# Nanobody substitutions against a Flavobacteriaceae DUF6794 protein

Target, a DUF6794 domain-containing protein from Flavobacteriaceae: MKHLITFCMCIISFIAFGQIKNIDMKKQKPKNLTECIQMLDKNLKKQDKEYIKTLTEDEFFMESHFTIGMGIRNEWIRSGNPELVKFFLDQGVKHPDDMSAMILTSYYRYLTNSNN

Starting nanobody: QVQLVESGGGMVQPGGSLRLSCAASGFVLTLEGMSWVRRAPGKGPEWVSTTSFMSYIISYADSVKGRFTISRDNAKNTLYLQMNSLKPEDTALYYCATLGIPTITDIVHWGQGTQVTVSS

Predicted structure:
Amino acid sequence: MKHLITFCMCIISFIAFGQIKNIDMKKQKPKNLTECIQMLDKNLKKQDKEYIKTLTEDEFFMESHFTIGMGIRNEWIRSGNPELVKFFLDQGVKHPDDMSAMILTSYYRYLTNSNN
Amino acid sequence: QVQLVESGGGMVQPGGSLRLSCAASGFVLTLEGMSWVRRAPGKGPEWVSTTSFMSYIISYADSVKGRFTISRDNAKNTLYLQMNSLKPEDTALYYCATLGIPTITDIVHWGQGTQVTVSS
Repeated sequence: MKHLITFCMCIISFIAFGQIKNIDMKKQKPKNLTECIQMLDKNLKKQDKEYIKTLTEDEFFMESHFTIGMGIRNEWIRSGNPELVKFFLDQGVKHPDDMSAMILTSYYRYLTNSNN
Repeated sequence: QVQLVESGGGMVQPGGSLRLSCAASGFVLTLEGMSWVRRAPGKGPEWVSTTSFMSYIISYADSVKGRFTISRDNAKNTLYLQMNSLKPEDTALYYCATLGIPTITDIVHWGQGTQVTVSS
């Protein structure tokens, strides 16, 4: 029973939850929020950015938390990037999940407001 | 192993309220944000709400904003969804979701779900 339920929900979450996929962030070590935004902007293809612009900020965060956000947490925060971790710790943000959530939300605002 | 158990569903008339709970156990309870997802009859899953670990960022689907409130109690490893002003279109099986161990990618863990039925 557990294996059947887990299997079905994993398939549903990959297929049904929109088009945002995890992206490769290996070898990158952004030092602060500005560098995070710049690197995300470089990593994402034009097609992906156009899709993201069709989402509200809430929709983007909900779709990206388990995709791009996982990459941020694993590749930029947990993989031994002490400058980025210190940047967030100095502002009182202590958990990798909150760090990635702030990075994602900041990137969305950058992307949707960059026309000005 | 991560286990998620939803509860608090039931049948309610339009305009009513329900409070859903999701009890989480296992090694990953304090590592990730958590979400509510619903699946209405004959439809695909829809993100309802997501909160980051310390709730620095909280998001809601437009269809539930102002009516639903997500919260979490990290000491009890429990996620909540307060649902007010319920409508028939809120009828669905409601799941909570989180990632497993952070280095085991691409797998979202789900509970069994709790049924919410809003009917006259």

The site was mostly helical. Target Arg73, Arg78, His95, Asp97 and Asp98 formed a polar patch facing the nanobody's CDR1 and CDR2 loops. CDR2 also covered target Phe61, Ala101 and Thr105, CDR3 lay against target Phe66 and Met70, and the framework reached target Phe17 and Met62.

Residues are numbered sequentially along each chain, without an antibody numbering scheme. All structures and effects here were computed, and none was confirmed by experiment.

## CDR1 and CDR3 near target Arg78 and Phe66

Step 1 applied L31H/A97L/L99H to the starting design. The Leu31 backbone had hydrogen-bonded to target Arg78, Ala97 had grazed target Phe66, and Leu99 had rested against target Phe66 and Met70. The variant came out far behind in the prediction and could not be placed reliably. Poorer nonpolar packing may have contributed, but the substitutions could not be separated.

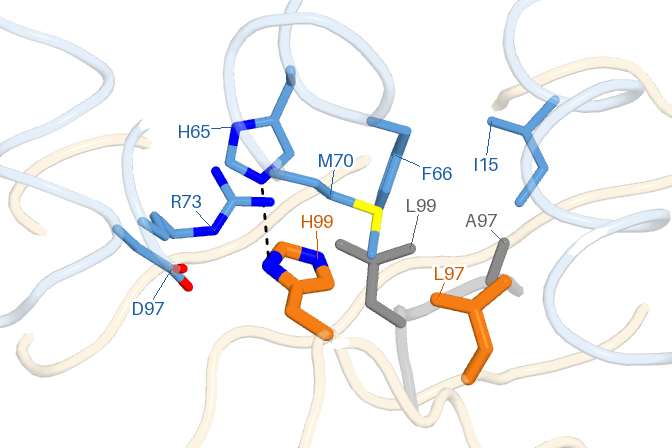
L99H and A97L near target Phe66 and Met70, with old side chains gray, new ones orange and target residues blue. In every panel, a dashed line is a polar contact in that particular model; some don't hold up in repeat predictions, and the text doesn't count them.

Step 2 made L31K alone, at the residue whose backbone bonded to target Arg78. Predicted affinity decreased sharply, and no dependable complex emerged. Lysine can make the same backbone bond, so its side chain was the likely problem, perhaps through repulsion from that arginine.

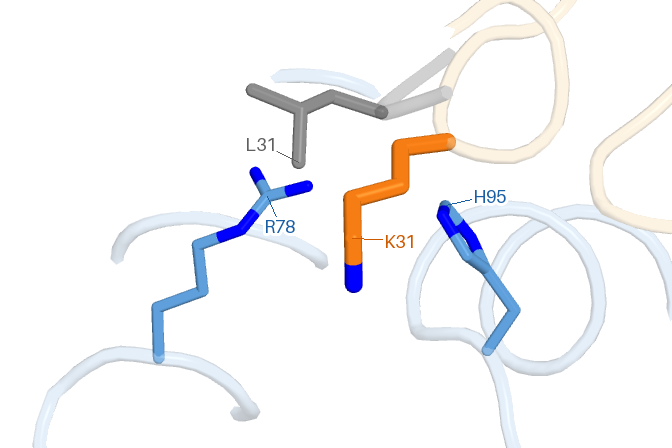
L31K laid onto the earlier design's pose, beside target Arg78 and His95.

## CDR2 along target Asp98 and Phe61

Step 3 combined G33D/S52Q/I57K. The Gly33 backbone had hydrogen-bonded to target Asp97, Ser52 had bonded to target Asp98, and Ile57 had covered target Phe61, Ala101 and Thr105. The set was predicted to be severely damaging. Its placement was uncertain, but an added acid near two target aspartates and crowding at position 52 were plausible causes.

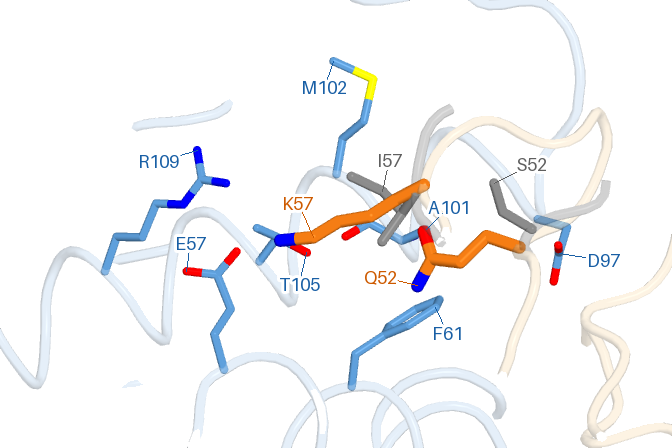
I57K and S52Q overlaid on the earlier pose, with target Phe61, Asp97, Ala101 and Thr105.

In step 4, S52Y/D106W replaced the serine bonded to target Asp98 and a CDR3 aspartate lying against target Met70. This pair fell far behind in the prediction, without a settled orientation. Both substitutions put large rings in place of short side chains, and either may have lacked room.

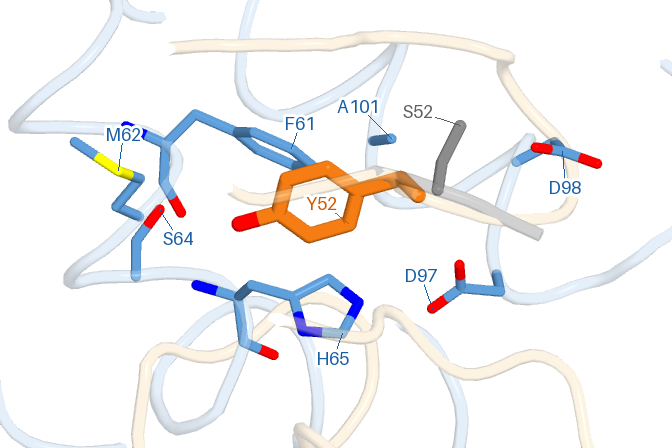
S52Y superimposed on the earlier pose, among target Phe61, His65, Asp97 and Asp98.

Step 5 introduced F53Y/M54G/I57K. Phe53 had leaned on target His95 and Asp97, with backbone bonds to Asp97 and Asp98. Met54 had lain against target Asp98 and bonded to it through the backbone, while Ile57 had covered the target's Phe61 patch. The combination was predicted to be beneficial and became the best design so far.

Tyr53 kept the ring contacts and the bond to target Asp97, and Gly54 kept its backbone bond. Lys57 still touched target Phe61 and formed salt bridges with target Glu57 and Asp58. Binder Tyr56 exchanged its bond to target Gly92 for one to Asp98 and reached Ala101 and Met102. Charge pairing or a glycine-assisted loop adjustment could have helped, though neither was isolated.

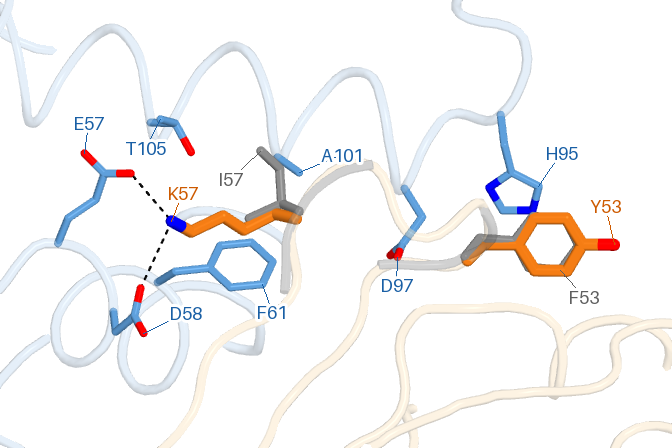
I57K and F53Y with target Glu57, Asp58, Phe61, His95 and Asp97.

Step 6 added E32K/S35G/K57L to that design. Glu32 had formed salt bridges with target Arg73 and Arg78, Ser35 had brushed target Phe66, and Lys57 had paired with target Glu57 and Asp58. Predicted affinity decreased greatly, leaving no trustworthy arrangement. The charge reversal beside the arginines was the strongest suspect, since the starting design had managed with a nonpolar residue at 57.

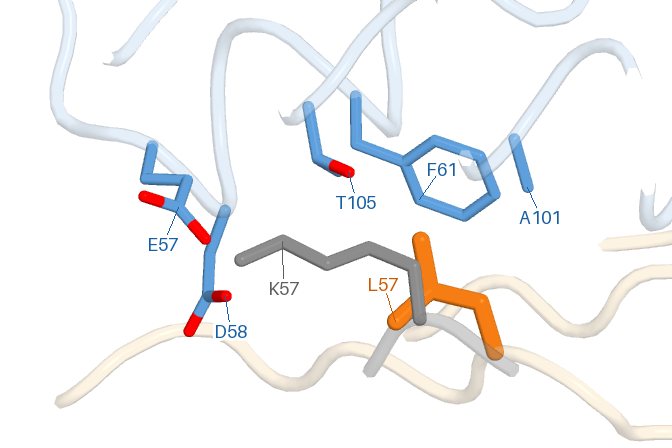
K57L beside target Glu57, Asp58 and Phe61.

## The loops around target Asp97 and Met70

Step 7 was G33H/G54K/K57Y. The glycine backbones had bonded to target Asp97 and Asp98 respectively, and Lys57 had bridged to target Glu57 and Asp58. These substitutions were predicted to be highly deleterious, and the complex was poorly defined. Replacing both glycines may have strained the loops, while tyrosine could not preserve the salt bridges.

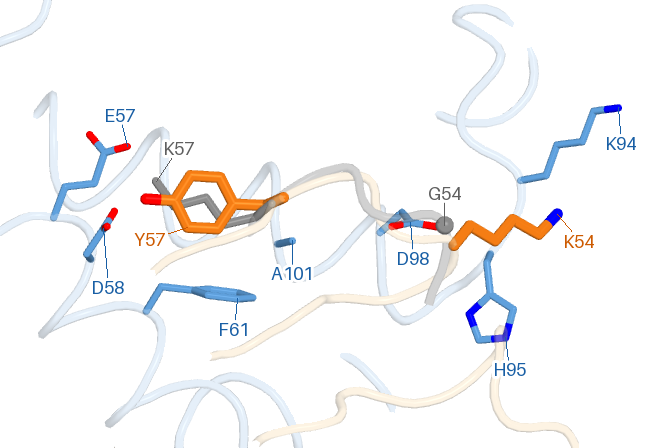
K57Y and G54K laid onto the earlier pose, near target Glu57, Asp58, Phe61 and Asp98.

Step 8 tried G33L/I107W/V108M. Gly33 had bonded to target Asp97, Ile107 had only skimmed target Thr6, and Val108 had sat against target Phe66. The variant came out behind in the prediction.

The nanobody shifted, bringing Leu33 onto target Phe61 and His65, Trp107 onto target Ile12 and Ile15, and Met108 onto target Phe7, Cys8 and Ile11. Binder Glu32 lost its salt bridge to target Arg78, and binder Trp47 left target Met62. The new nonpolar contacts apparently did not repay those losses.

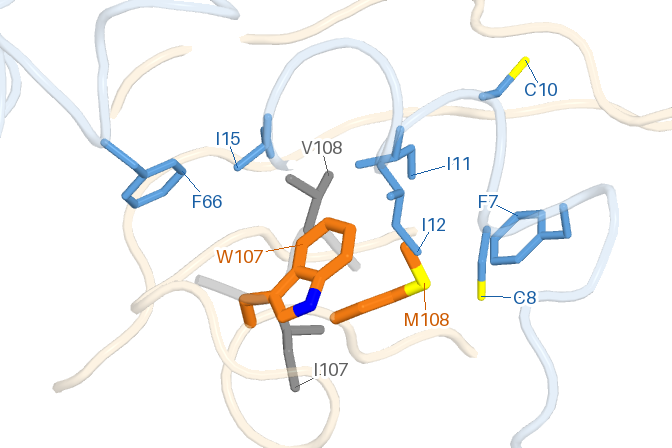
V108M and I107W with target Phe7, Cys8, Ile11, Ile12, Ile15 and Phe66.

In step 9, E32D/S52Y altered the glutamate paired with target Arg73 and Arg78 and the serine bonded to target Asp98. The prediction put it far behind, with no clear docking geometry. Aspartate keeps the charge but may have lacked the reach. S52Y had also featured in step 4, so crowding at 52 was another candidate.

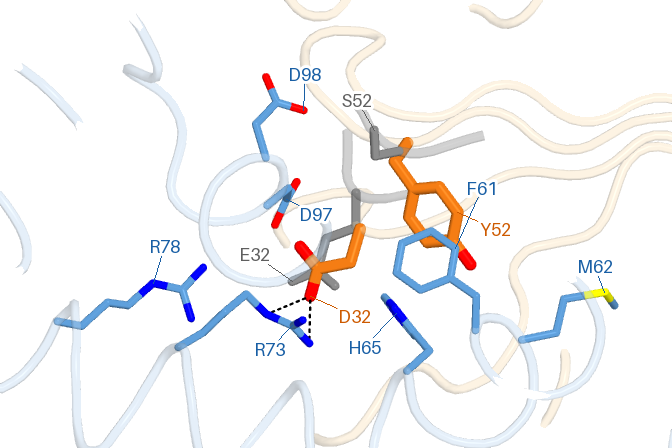
E32D and S52Y near target Arg73, Arg78, Asp97 and Asp98.

Step 10 made the single substitution Y56D. Tyr56 had lain across target Asp98, Ala101 and Met102, with a backbone bond to Asp98. A large decrease in predicted affinity followed, and the nanobody had no reliable placement. Aspartate probably both removed useful ring packing and brought negative charge to an acidic surface.

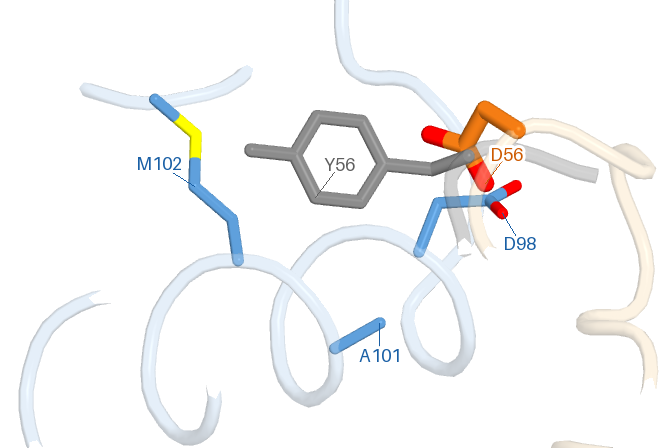
Y56D overlaid on the earlier pose, against target Asp98, Ala101 and Met102.

Step 11 combined G33M/Y56I/L99D. Gly33 had bonded to target Asp97, Tyr56 had covered target Asp98, Ala101 and Met102, and Leu99 had touched target Phe66 and Met70. The set was predicted to be roughly neutral and was not carried forward.

In a shifted pose, Met33 kept the backbone bond and reached target Phe61, His65, Phe66 and Arg73, whereas Ile56 touched only target Asp98. Asp99 retained the leucine's neighbours and formed a salt bridge with target Arg73, which binder Glu32 gave up. Gains and losses seemingly cancelled. Position 33 could therefore hold a long, flexible side chain, at least in this company.

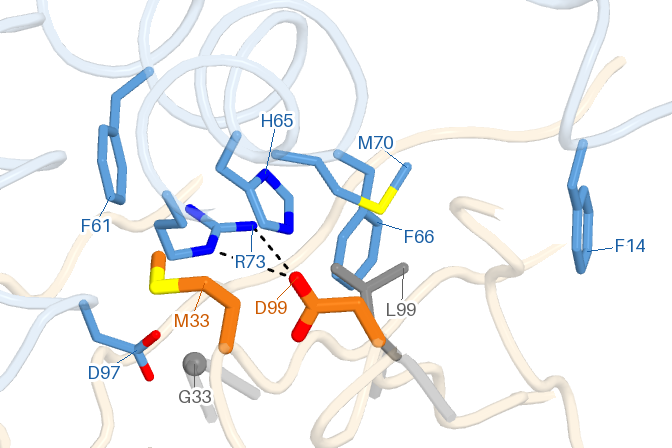
G33M and L99D among target Phe61, His65, Phe66, Met70, Arg73 and Asp97.

Step 12 introduced Y56N/T103G/D106K. Tyr56 had rested on the target helix bearing Asp98, Thr103 on target Asn74, and Asp106 on target Met70. This was predicted to be very damaging, and no credible complex was obtained. Loss of the ring, a looser CDR3 and the reversed charge at 106 could each have played a part.

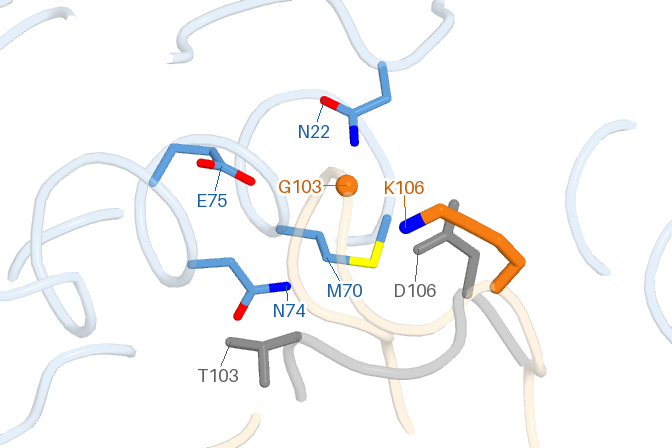
D106K and T103G superimposed on the earlier pose, near target Met70, Asn74 and Glu75.

## The surfaces at target Phe61 and Phe66

Step 13 paired M34S/K57I. Met34 had made no consistent target contact, while Lys57 had touched target Phe61 and bridged to Glu57 and Asp58. The pair came out ahead in the prediction and became the best design so far.

Ile57, the starting residue, now covered target Phe61, Ala101, Met102 and Thr105, and Ser34 lightly touched target Phe66. Binder Tyr53 gained a backbone bond to target Asp98, and binder Tyr56 returned to bonding with target Gly92. Nonpolar packing may have suited position 57 at least as well as salt bridges, which would suggest that step 5 owed its gain to the other substitutions. An indirect effect of Ser34 remained possible.

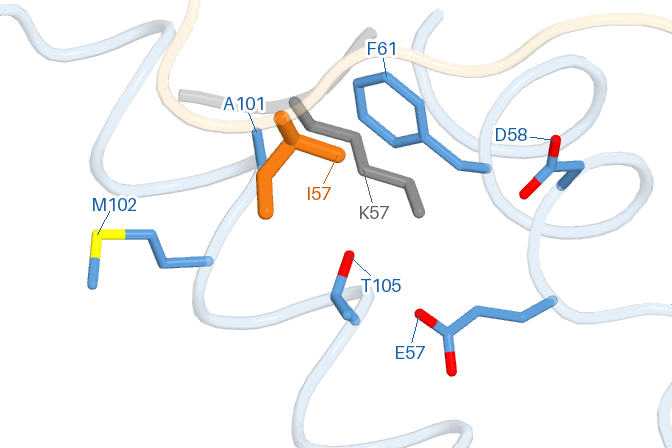
K57I with target Glu57, Asp58, Phe61, Ala101, Met102 and Thr105.

Step 14 made V108I, where valine had contacted target Phe14 and Phe66. Predicted affinity increased, making this the best design so far. Ile108 lay against target Phe66 and gained no new partner, so the contacts did not explain the result. Its extra carbon may simply have filled the space more snugly.

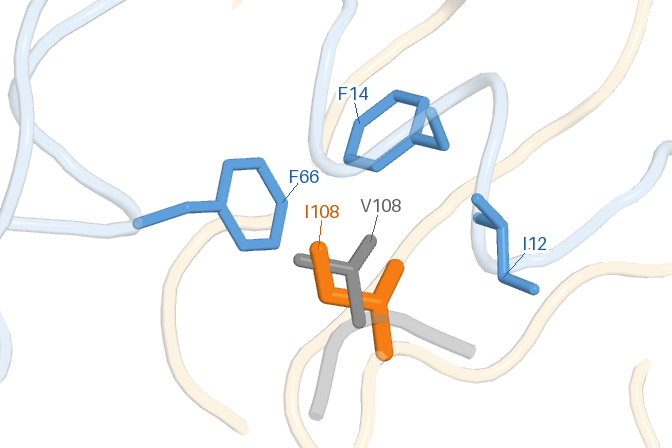
V108I beside target Ile12, Phe14 and Phe66.

## The charged patch at target Arg73 and Asp97

Step 15 applied E32F/Y53F. Glu32 had paired with target Arg73 and Arg78 despite sitting near the like charge of Asp97, and Tyr53 had leaned on target His95 and Asp97. The pair was predicted to be strongly deleterious, with no well-defined pose. Losing the salt bridges seemed the likelier cause, because Phe53 had made the same contacts as tyrosine in the starting design.

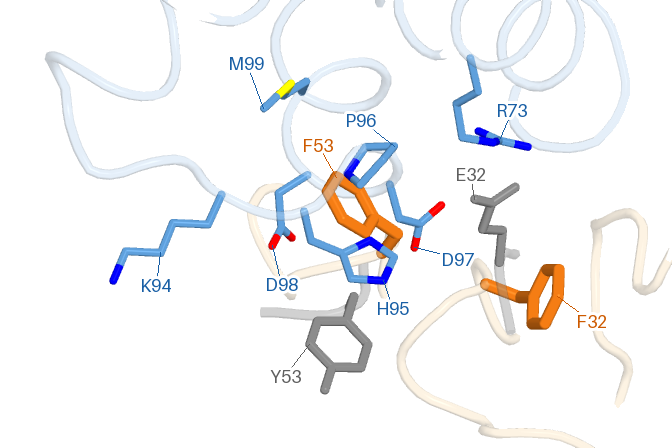
Y53F and E32F laid onto the earlier pose, with target Arg73, His95, Asp97 and Asp98.

Step 16 tried G33D/Y53F/D106R. Gly33 had been in light contact with target His65, Phe66 and Asp97, Tyr53 had covered target His95 and Asp97, and Asp106 had touched target Met70 and hydrogen-bonded to Asn74. The variant landed far behind in the prediction and could not be positioned with confidence. Asp33 may have been repelled by target Asp97, and Arg106 may have disrupted the bond to target Asn74.

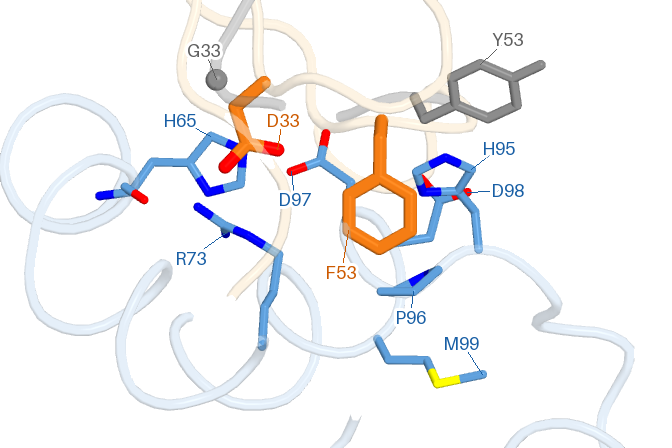
Y53F and G33D overlaid on the earlier pose, near target His65, His95 and Asp97.

In step 17, E32F/S52E/D106R replaced the glutamate bridging target Arg73 and Arg78, the serine bonded to target Asp98, and the aspartate bonded to target Asn74. Predicted affinity decreased steeply, and the geometry was unresolved. Polar contacts were probably disturbed in all three loops, with Glu52 also bringing an acid beside target Asp98.

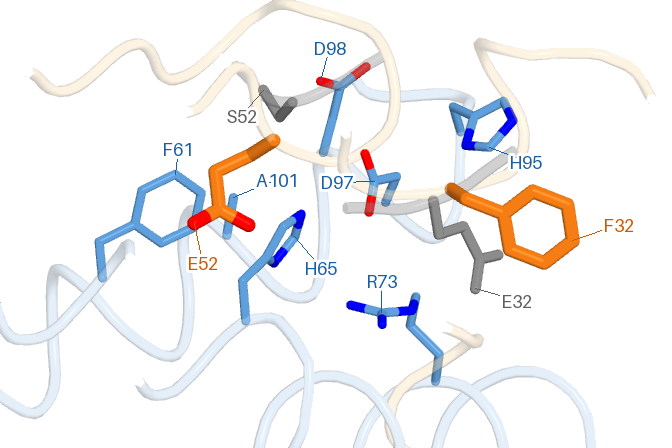
E32F and S52E superimposed on the earlier pose, among target His65, Arg73, Asp97 and Asp98.

## The whole interface

The best design overall came from step 14 and differed from the start by M34S/F53Y/M54G/V108I. It came out far ahead of the start in the prediction, although its modelled interface carried only moderate confidence.

Its sequence: QVQLVESGGGMVQPGGSLRLSCAASGFVLTLEGSSWVRRAPGKGPEWVSTTSYGSYIISYADSVKGRFTISRDNAKNTLYLQMNSLKPEDTALYYCATLGIPTITDIIHWGQGTQVTVSS

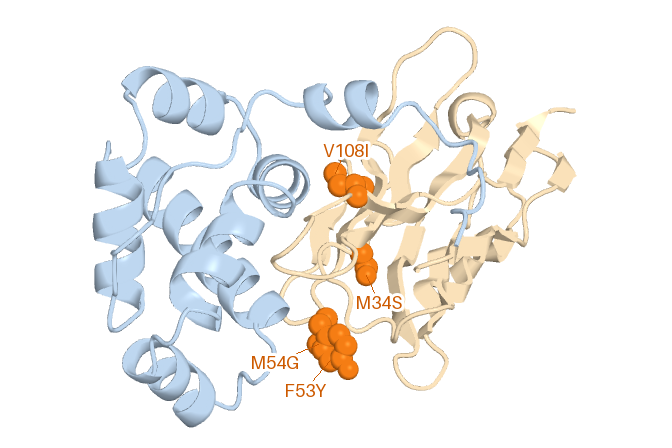
The whole final complex, with the target pale blue, the binder pale orange and side chains that differ from the start as orange spheres.

At the target's polar patch, the predictions favored a binder with glutamate at 32 facing Arg73 and Arg78, and a small hydrogen-bonding serine at 52 facing Asp98. They favored tyrosines at 53 and 56 and glycine at 54, with backbone bonds from CDR2 to target Asp97 and Asp98. On the nonpolar side, the preferred design placed Ile57 over target Phe61, Leu99 and Ile108 against target Phe66, and framework Trp47 across target Phe17, Met62 and Phe66. It also kept Asp106 bonded to target Asn74.

Single substitutions gave the clearest guidance: the predictions favored isoleucine over valine at binder position 108 and disfavored lysine at 31 and aspartate at 56. Replacing Glu32, enlarging Ser52, or putting aspartate at 33 or a positive charge at 106 also looked worth avoiding, though each was seen only alongside other substitutions.